The target is Holliday junction resolvase.

Target sequence: MRDVPAQRRLPPPGPVTAGKPWTGQGLDDFTSWLGGTVYGEGLIYRGDADFEQLGPRGQITVVEFKKQGEKPVGRGQLAWLRARGRQDRTEVRIVRELTTDYDDPDRLVWFWNPLEPVKEAQELTLSHVAAWIDSRAYRPVQVD

Starting minibinder sequence: MSSTEDDILELAEILNDDDFDIAEVRRLLRPLLPEVDRGSVAEAADFLIERYKRRHPDAPTPDPEYVEVNLRYVIKIIEREER

This is the structural model for those sequences.
Amino acid sequence: MRDVPAQRRLPPPGPVTAGKPWTGQGLDDFTSWLGGTVYGEGLIYRGDADFEQLGPRGQITVVEFKKQGEKPVGRGQLAWLRARGRQDRTEVRIVRELTTDYDDPDRLVWFWNPLEPVKEAQELTLSHVAAWIDSRAYRPVQVD
Amino acid sequence: MSSTEDDILELAEILNDDDFDIAEVRRLLRPLLPEVDRGSVAEAADFLIERYKRRHPDAPTPDPEYVEVNLRYVIKIIEREER
Repeated sequence: MRDVPAQRRLPPPGPVTAGKPWTGQGLDDFTSWLGGTVYGEGLIYRGDADFEQLGPRGQITVVEFKKQGEKPVGRGQLAWLRARGRQDRTEVRIVRELTTDYDDPDRLVWFWNPLEPVKEAQELTLSHVAAWIDSRAYRPVQVD
Repeated sequence: MSSTEDDILELAEILNDDDFDIAEVRRLLRPLLPEVDRGSVAEAADFLIERYKRRHPDAPTPDPEYVEVNLRYVIKIIEREER
């Protein structure tokens, strides 16, 4: 059984020699360090989705992409995605590759709303997913 | 045969782990697909959880929807490979 390490506690602020919480440099290294680490009791998930957008009526679209060989969406991330989908005007989808034909816009993906039963997941092409994403980003184009 | 039951138990333990290897689940699941196809995938998930609970009575009960999610995805991968 793996021991849970002692919960991280921030020391009081101090002079410039106060602890070194990471060995990187610059803000990019810090945010990578922060996002790759899960700390403390009670923290379920820390991170962001691969794709988010804000549409013209305040609609937020959140999409998590997973490559075919990548690990599944973990329980923490799934709980977070569900929490996002329950927010007002927010839609969430999980998109997982079903094939490895990277240059094919018709490659098939699994397209699932995690607020619905998994049996409702759809098999779509990436072209269909792109069209769906755009439909949430732009106002409809009127066609004569 | 006992190797089939051992594979079922191994699959149940792996699917309850957030950090499992999709390829390993695929390997264990492929020979069991005829049994899954005779029932619903949700029933297969419940079956695996029941075996897990009998083996690990003091462990938290796995989330049946999480097990079903992973089963449905791996089944889709296997189905696409056979085309």

All structures here are computed, and every effect on binding is an estimate drawn from them that no experiment has tested.

For R72I, predicted binding to the target is steady. R72, on the binder's fourth helix, lies against target V118 and K119, and the shorter isoleucine reaches only V118. Nearby, binder Y66 picks up target G74 while binder Y73 loses target W110. The positive charge at 72 appears dispensable, but the edit brings no advantage, so the starting design remains the incumbent.

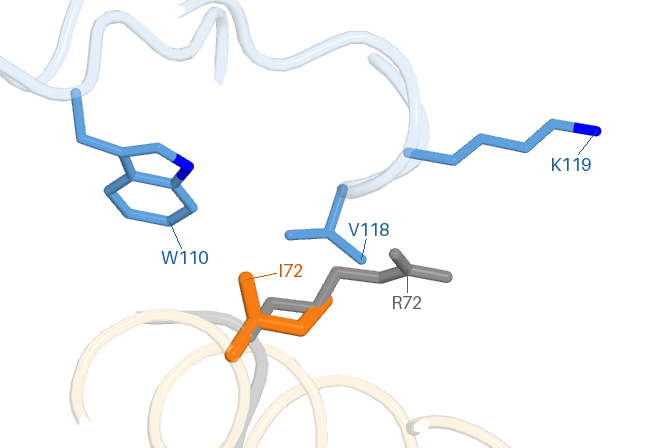
R72I, with the old side chain in gray, the new one in orange, and target W110, V118 and K119 in blue. Throughout, dashed lines are the polar contacts of just the one model drawn; only those that persist from model to model count as bonds in the text.

With D18Y, the modelled association with the target seems to deteriorate. D18, in the loop after the binder's first helix, rests against target G74 and R75, hydrogen-bonding to the arginine's backbone and forming a salt bridge with its side chain. Tyrosine has no charge to offer, and its own position is uncertain. Losing that pairing is the likely cost, and D18 stays.

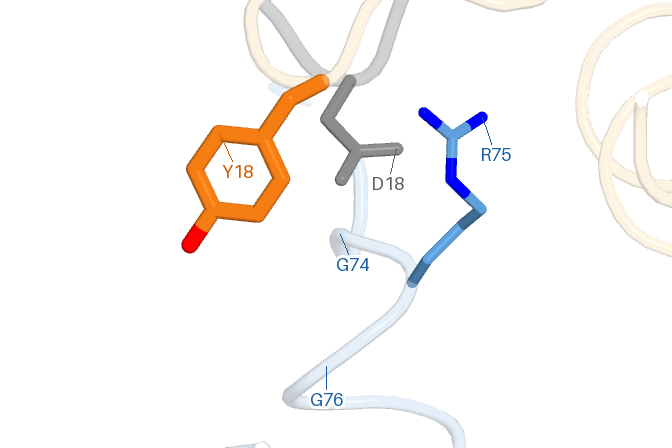
D18Y beside target G74, R75 and G76.

Given N16M, the design is expected to roughly equal the incumbent in binding. N16, on the binder's first helix, hydrogen-bonds to target R75 through both backbone and side chain, and methionine keeps only the backbone bond. Binder D18 also loses its contacts with target G74 and the R75 backbone, while binder I22 gains target R96. The D18 salt bridge survives, which may be why the edit is tolerated, though it is not kept.

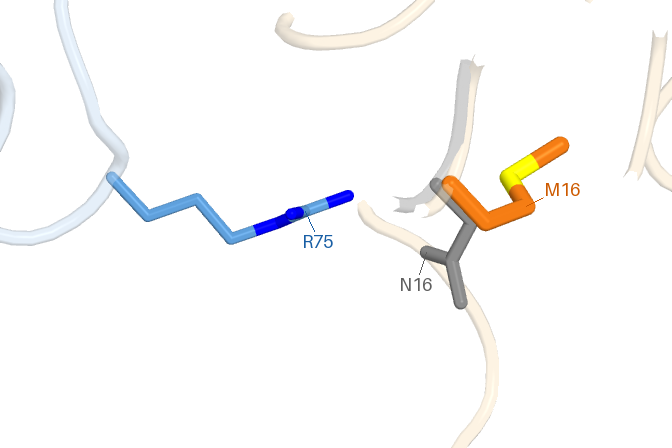
N16M next to target R75.

Following Y66Q, the complex shows impaired binding in the prediction. Y66, on the binder's fourth helix, lies against target R75 and hydrogen-bonds to the backbone of target V73. Glutamine can form hydrogen bonds too, but it cannot be placed reliably here. The rigid ring probably supplies packing and orientation that a flexible amide lacks, so tyrosine is retained.

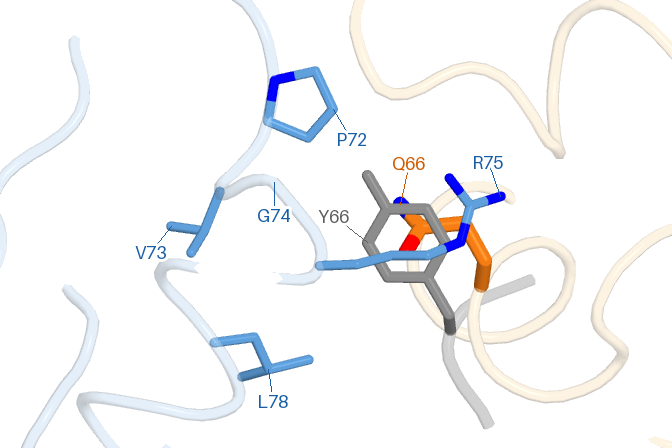
Y66Q among target P72, V73, G74, R75 and L78.

For R80V, the call is far better predicted binding. R80, late in the binder's fourth helix, touches target L108 and forms a salt bridge with target E123. Valine gives up the bridge and sits against both L98 and L108 of the target. Along the same helix, Y66 gains target G74 and L78, K76 gains target W110, and V69 loses that tryptophan. A compact hydrophobic side chain seems to suit these leucines much better than a long charged one. This design becomes the incumbent.

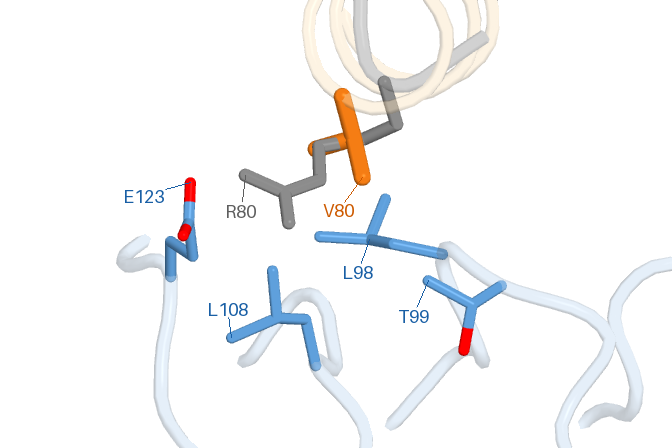
R80V with target L98, T99, L108 and E123.

For V25A, computed binding is higher. Neither valine nor alanine at this position on the binder's second helix makes a lasting contact with the target. The only interface changes are losses, with binder Y66 leaving target L78 and binder I77 leaving target L98, so the contacts do not explain the gain. Alanine's greater helix propensity could help the fold, but that is conjecture. V25A is carried forward with R80V.

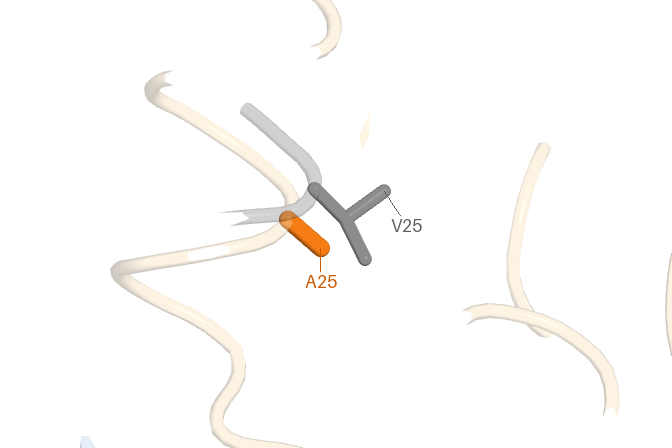
V25A, with no target residue near enough to be drawn.

With R83H, the predicted association appears to weaken. In the incumbent, the binder's C-terminal R83 forms a salt bridge with target E123. Histidine, shorter and mostly uncharged, finds no stable partner on the target, and binder K76 also comes off target W110. The missing charge pair is a plausible cause, and the edit is dropped.

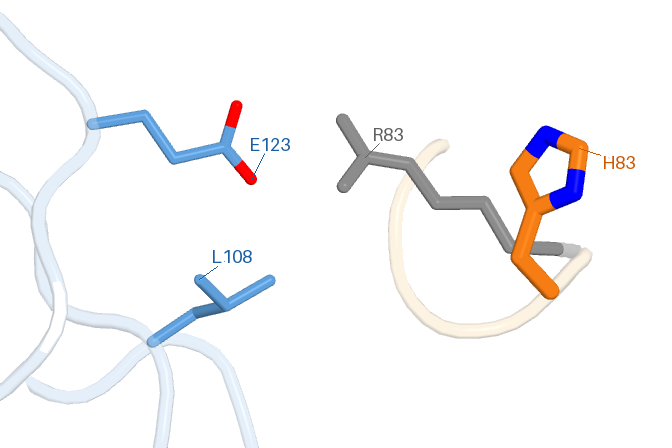
R83H near target L108 and E123.

Given K76R, the design is expected to fall short of the incumbent in binding. K76, on the binder's fourth helix, lies along target L98 and W110 and pairs with target E123. Arginine keeps L98 and the salt bridge but leans on E123 instead of W110. Binder Y73 gains a hydrogen bond to the backbone of target Q68, yet binder V80 loses target L98 and L108, and binder R83 loses its bridge. The bulkier guanidinium group seems to unsettle its neighbours despite conserving the charge, so lysine stays.

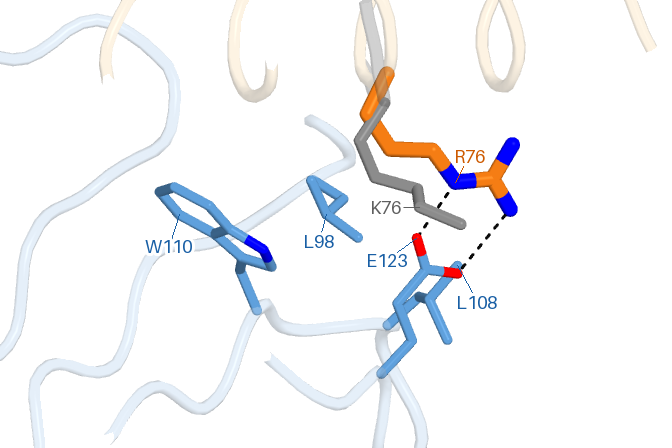
K76R among target L98, L108, W110 and E123.

Following R83Y, the modelled complex binds less well. Tyrosine at the binder's C-terminus makes no persistent target contact, so the salt bridge to target E123 goes, and binder K76 again loses target W110. Histidine and tyrosine share both the losses and the outcome, which points to the value of arginine's charge and reach. The incumbent stands.

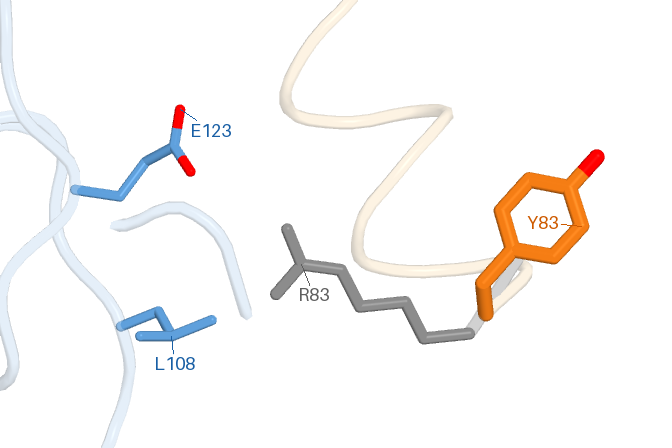
R83Y near target L108 and E123.

For F20G, the prediction is better binding. F20, in the loop between the binder's first two helices, rests on target P72, whereas glycine only grazes target K71 and P72. No new contact elsewhere accounts for the improvement. Glycine may let the loop adopt a more comfortable backbone conformation, though the contacts cannot confirm it. F20G joins V25A and R80V in the incumbent.

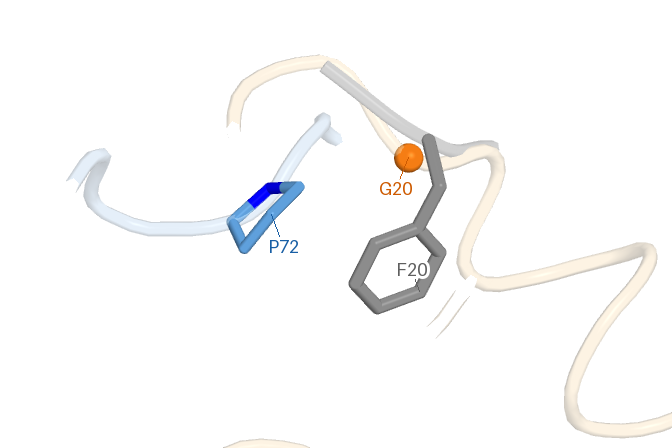
F20G beside target P72.

For Y73D, predicted binding is about level. Y73, in the middle of the binder's fourth helix, contacts target R96, L98 and W110 and hydrogen-bonds to the backbone of target E97. Aspartate stays against R96, now with a salt bridge, and accepts a hydrogen bond from W110. Binder I22, Y66 and N70 also gain target G69, L78 and P72, respectively. These new interactions seem to offset the loss of the ring, and the incumbent keeps Y73.

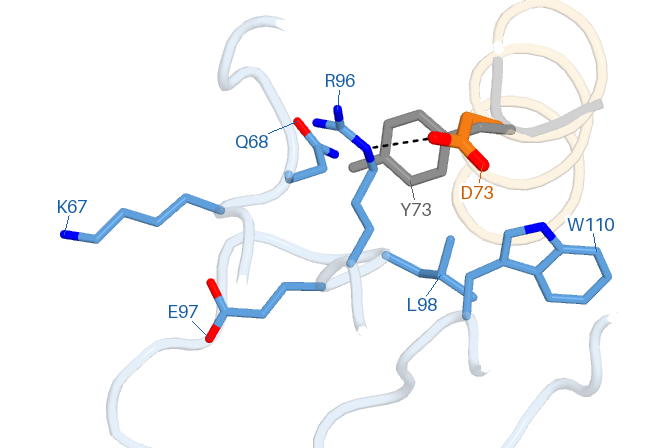
Y73D with target K67, Q68, R96, E97, L98 and W110.

With R26Y, the computed association seems to hold. R26, on the binder's second helix, donates a hydrogen bond to target Q68, while tyrosine has no regular contact with the target. That bond apparently contributes little, as is common when water can satisfy the same groups. The edit is not taken up.

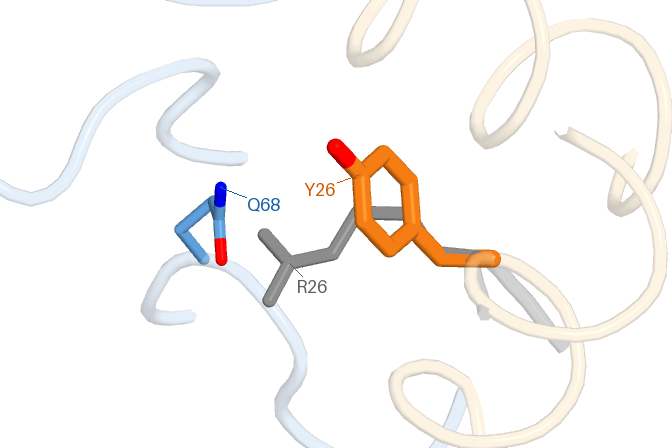
R26Y near target Q68.

Given R72M, the design is expected to bind about as well as the incumbent. Methionine covers target V118 and K119 as the arginine does, and binder I22 and Y66 gain target G69 and L78, respectively. Together with the isoleucine result, this suggests that binder position 72 mainly offers an aliphatic surface to V118, with or without a charge. R72 remains.

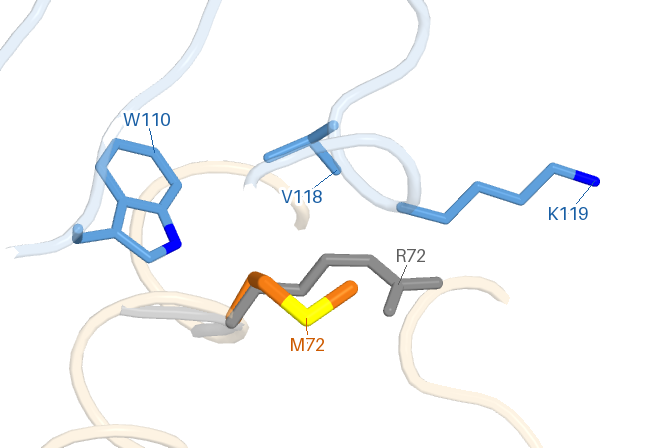
R72M with target W110, V118 and K119.

Following I77N, the complex shows essentially unchanged binding in the model. In the current incumbent, I77 on the fourth helix touches target Q68 and L98. Asparagine keeps Q68 and trades the hydrophobic contact with L98 for a hydrogen bond to its backbone. Target R96 also gains a contact from binder I22 and a hydrogen bond from binder Y73. The exchange looks even, and isoleucine stays.

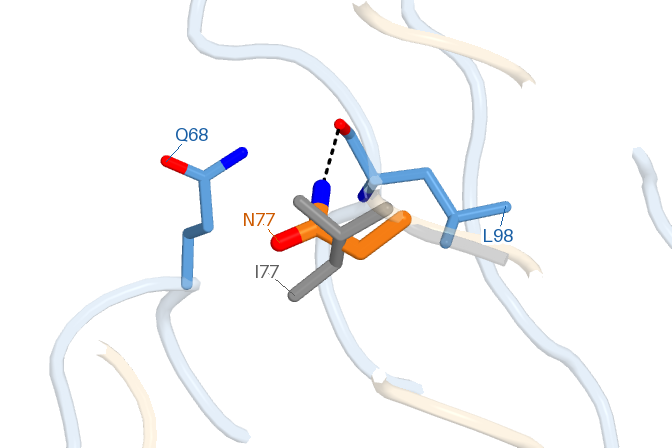
I77N beside target Q68 and L98.

For V69F, the call is far worse predicted binding. V69, on the binder's fourth helix, sits against target W112 and V118. Phenylalanine keeps both and also reaches target V73 and W110. Around it, however, binder Y66 loses target G74, and target W110 contacts binder R72 in place of binder K76. The ring is probably too large for this site and shifts the seating of the helix, so touching more of the target does not mean fitting it better. Valine is retained.

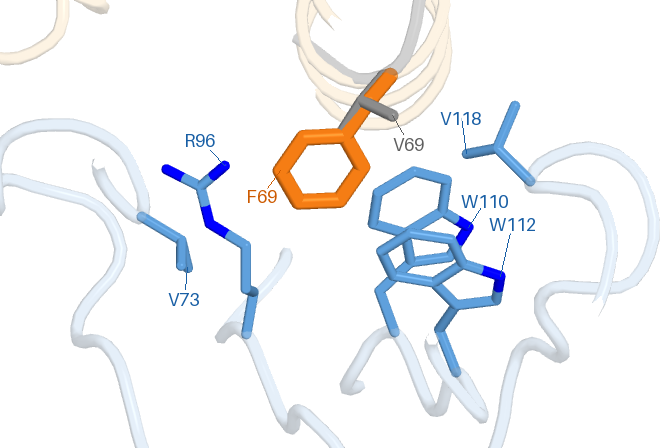
V69F among target V73, R96, W110, W112 and V118.

For I22L, modelled binding is steady. I22, early in the binder's second helix, leans on target P72, and leucine does the same with no change elsewhere. The proline ring seems to accept either branching pattern at this size, and the incumbent is unchanged.

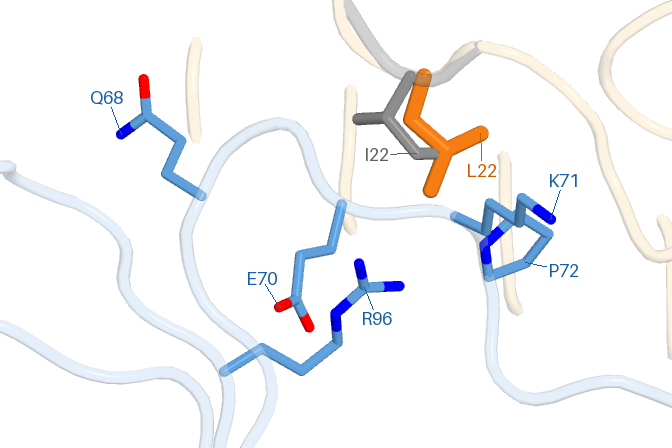
I22L with target Q68, E70, K71, P72 and R96.

With Y73W, the predicted association seems to deteriorate. Tryptophan preserves the tyrosine's contacts with target R96 and W110 and its hydrogen bond to the target E97 backbone, but leaves target L98 and spreads onto target K66, Q68 and P72. Binder N70 gains target P72, and target W110 again swaps binder K76 for binder R72. Since the much smaller aspartate is tolerated here, excess bulk is the likelier problem. The edit is not kept.

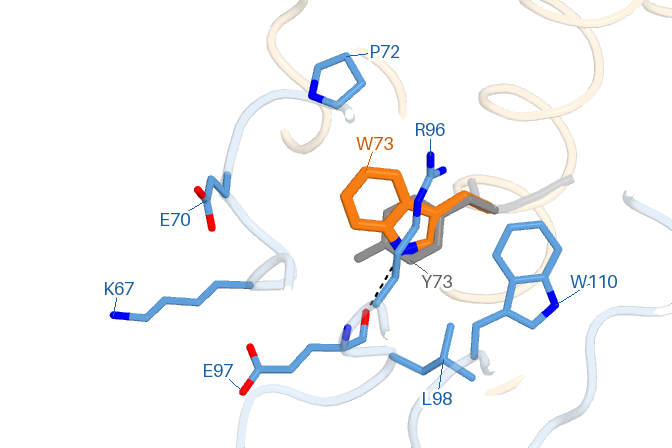
Y73W among target K67, E70, P72, R96, E97, L98 and W110.

The best design of the series carries F20G, V25A and R80V. It is predicted to bind far better than the starting design, and its interface is modelled with confidence.

Final sequence: MSSTEDDILELAEILNDDDGDIAEARRLLRPLLPEVDRGSVAEAADFLIERYKRRHPDAPTPDPEYVEVNLRYVIKIIEVEER

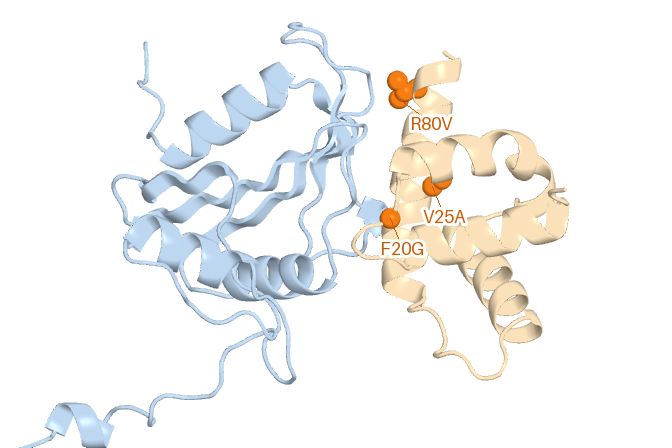
The whole final complex, with the target in pale blue, the binder in pale orange and the side chains that differ from the start as orange spheres.

The predictions favor a binder that lays its fourth helix across target L98, L108, W110, W112 and V118 without crowding them. That means compact hydrophobic side chains, here valines, at binder positions 69 and 80, and a tyrosine at 66 to engage target V73 through R75. Binder position 73 takes either tyrosine for packing or aspartate for pairing with target R96. Complementary charges flank this surface: binder D18 meets target R75 at one end, and binder K76 and R83 meet target E123 at the other. Binder D19 and E65 also form salt bridges, to target K71 and R82, though no edit tests their worth.

Binder positions 16, 22, 26, 72 and 77 tolerate the alternatives tried, while glycine at 20 and alanine at 25 are favored for reasons the contacts leave open. The predictions argue against removing the charge at binder 18 or 83, replacing the ring at 66 with glutamine, and enlarging 69, 73 or 76. Each of those enlargements, like both edits at 83, costs the contact between binder position 76 and target W110, so a lysine lying along that tryptophan on its way to target E123 looks worth preserving.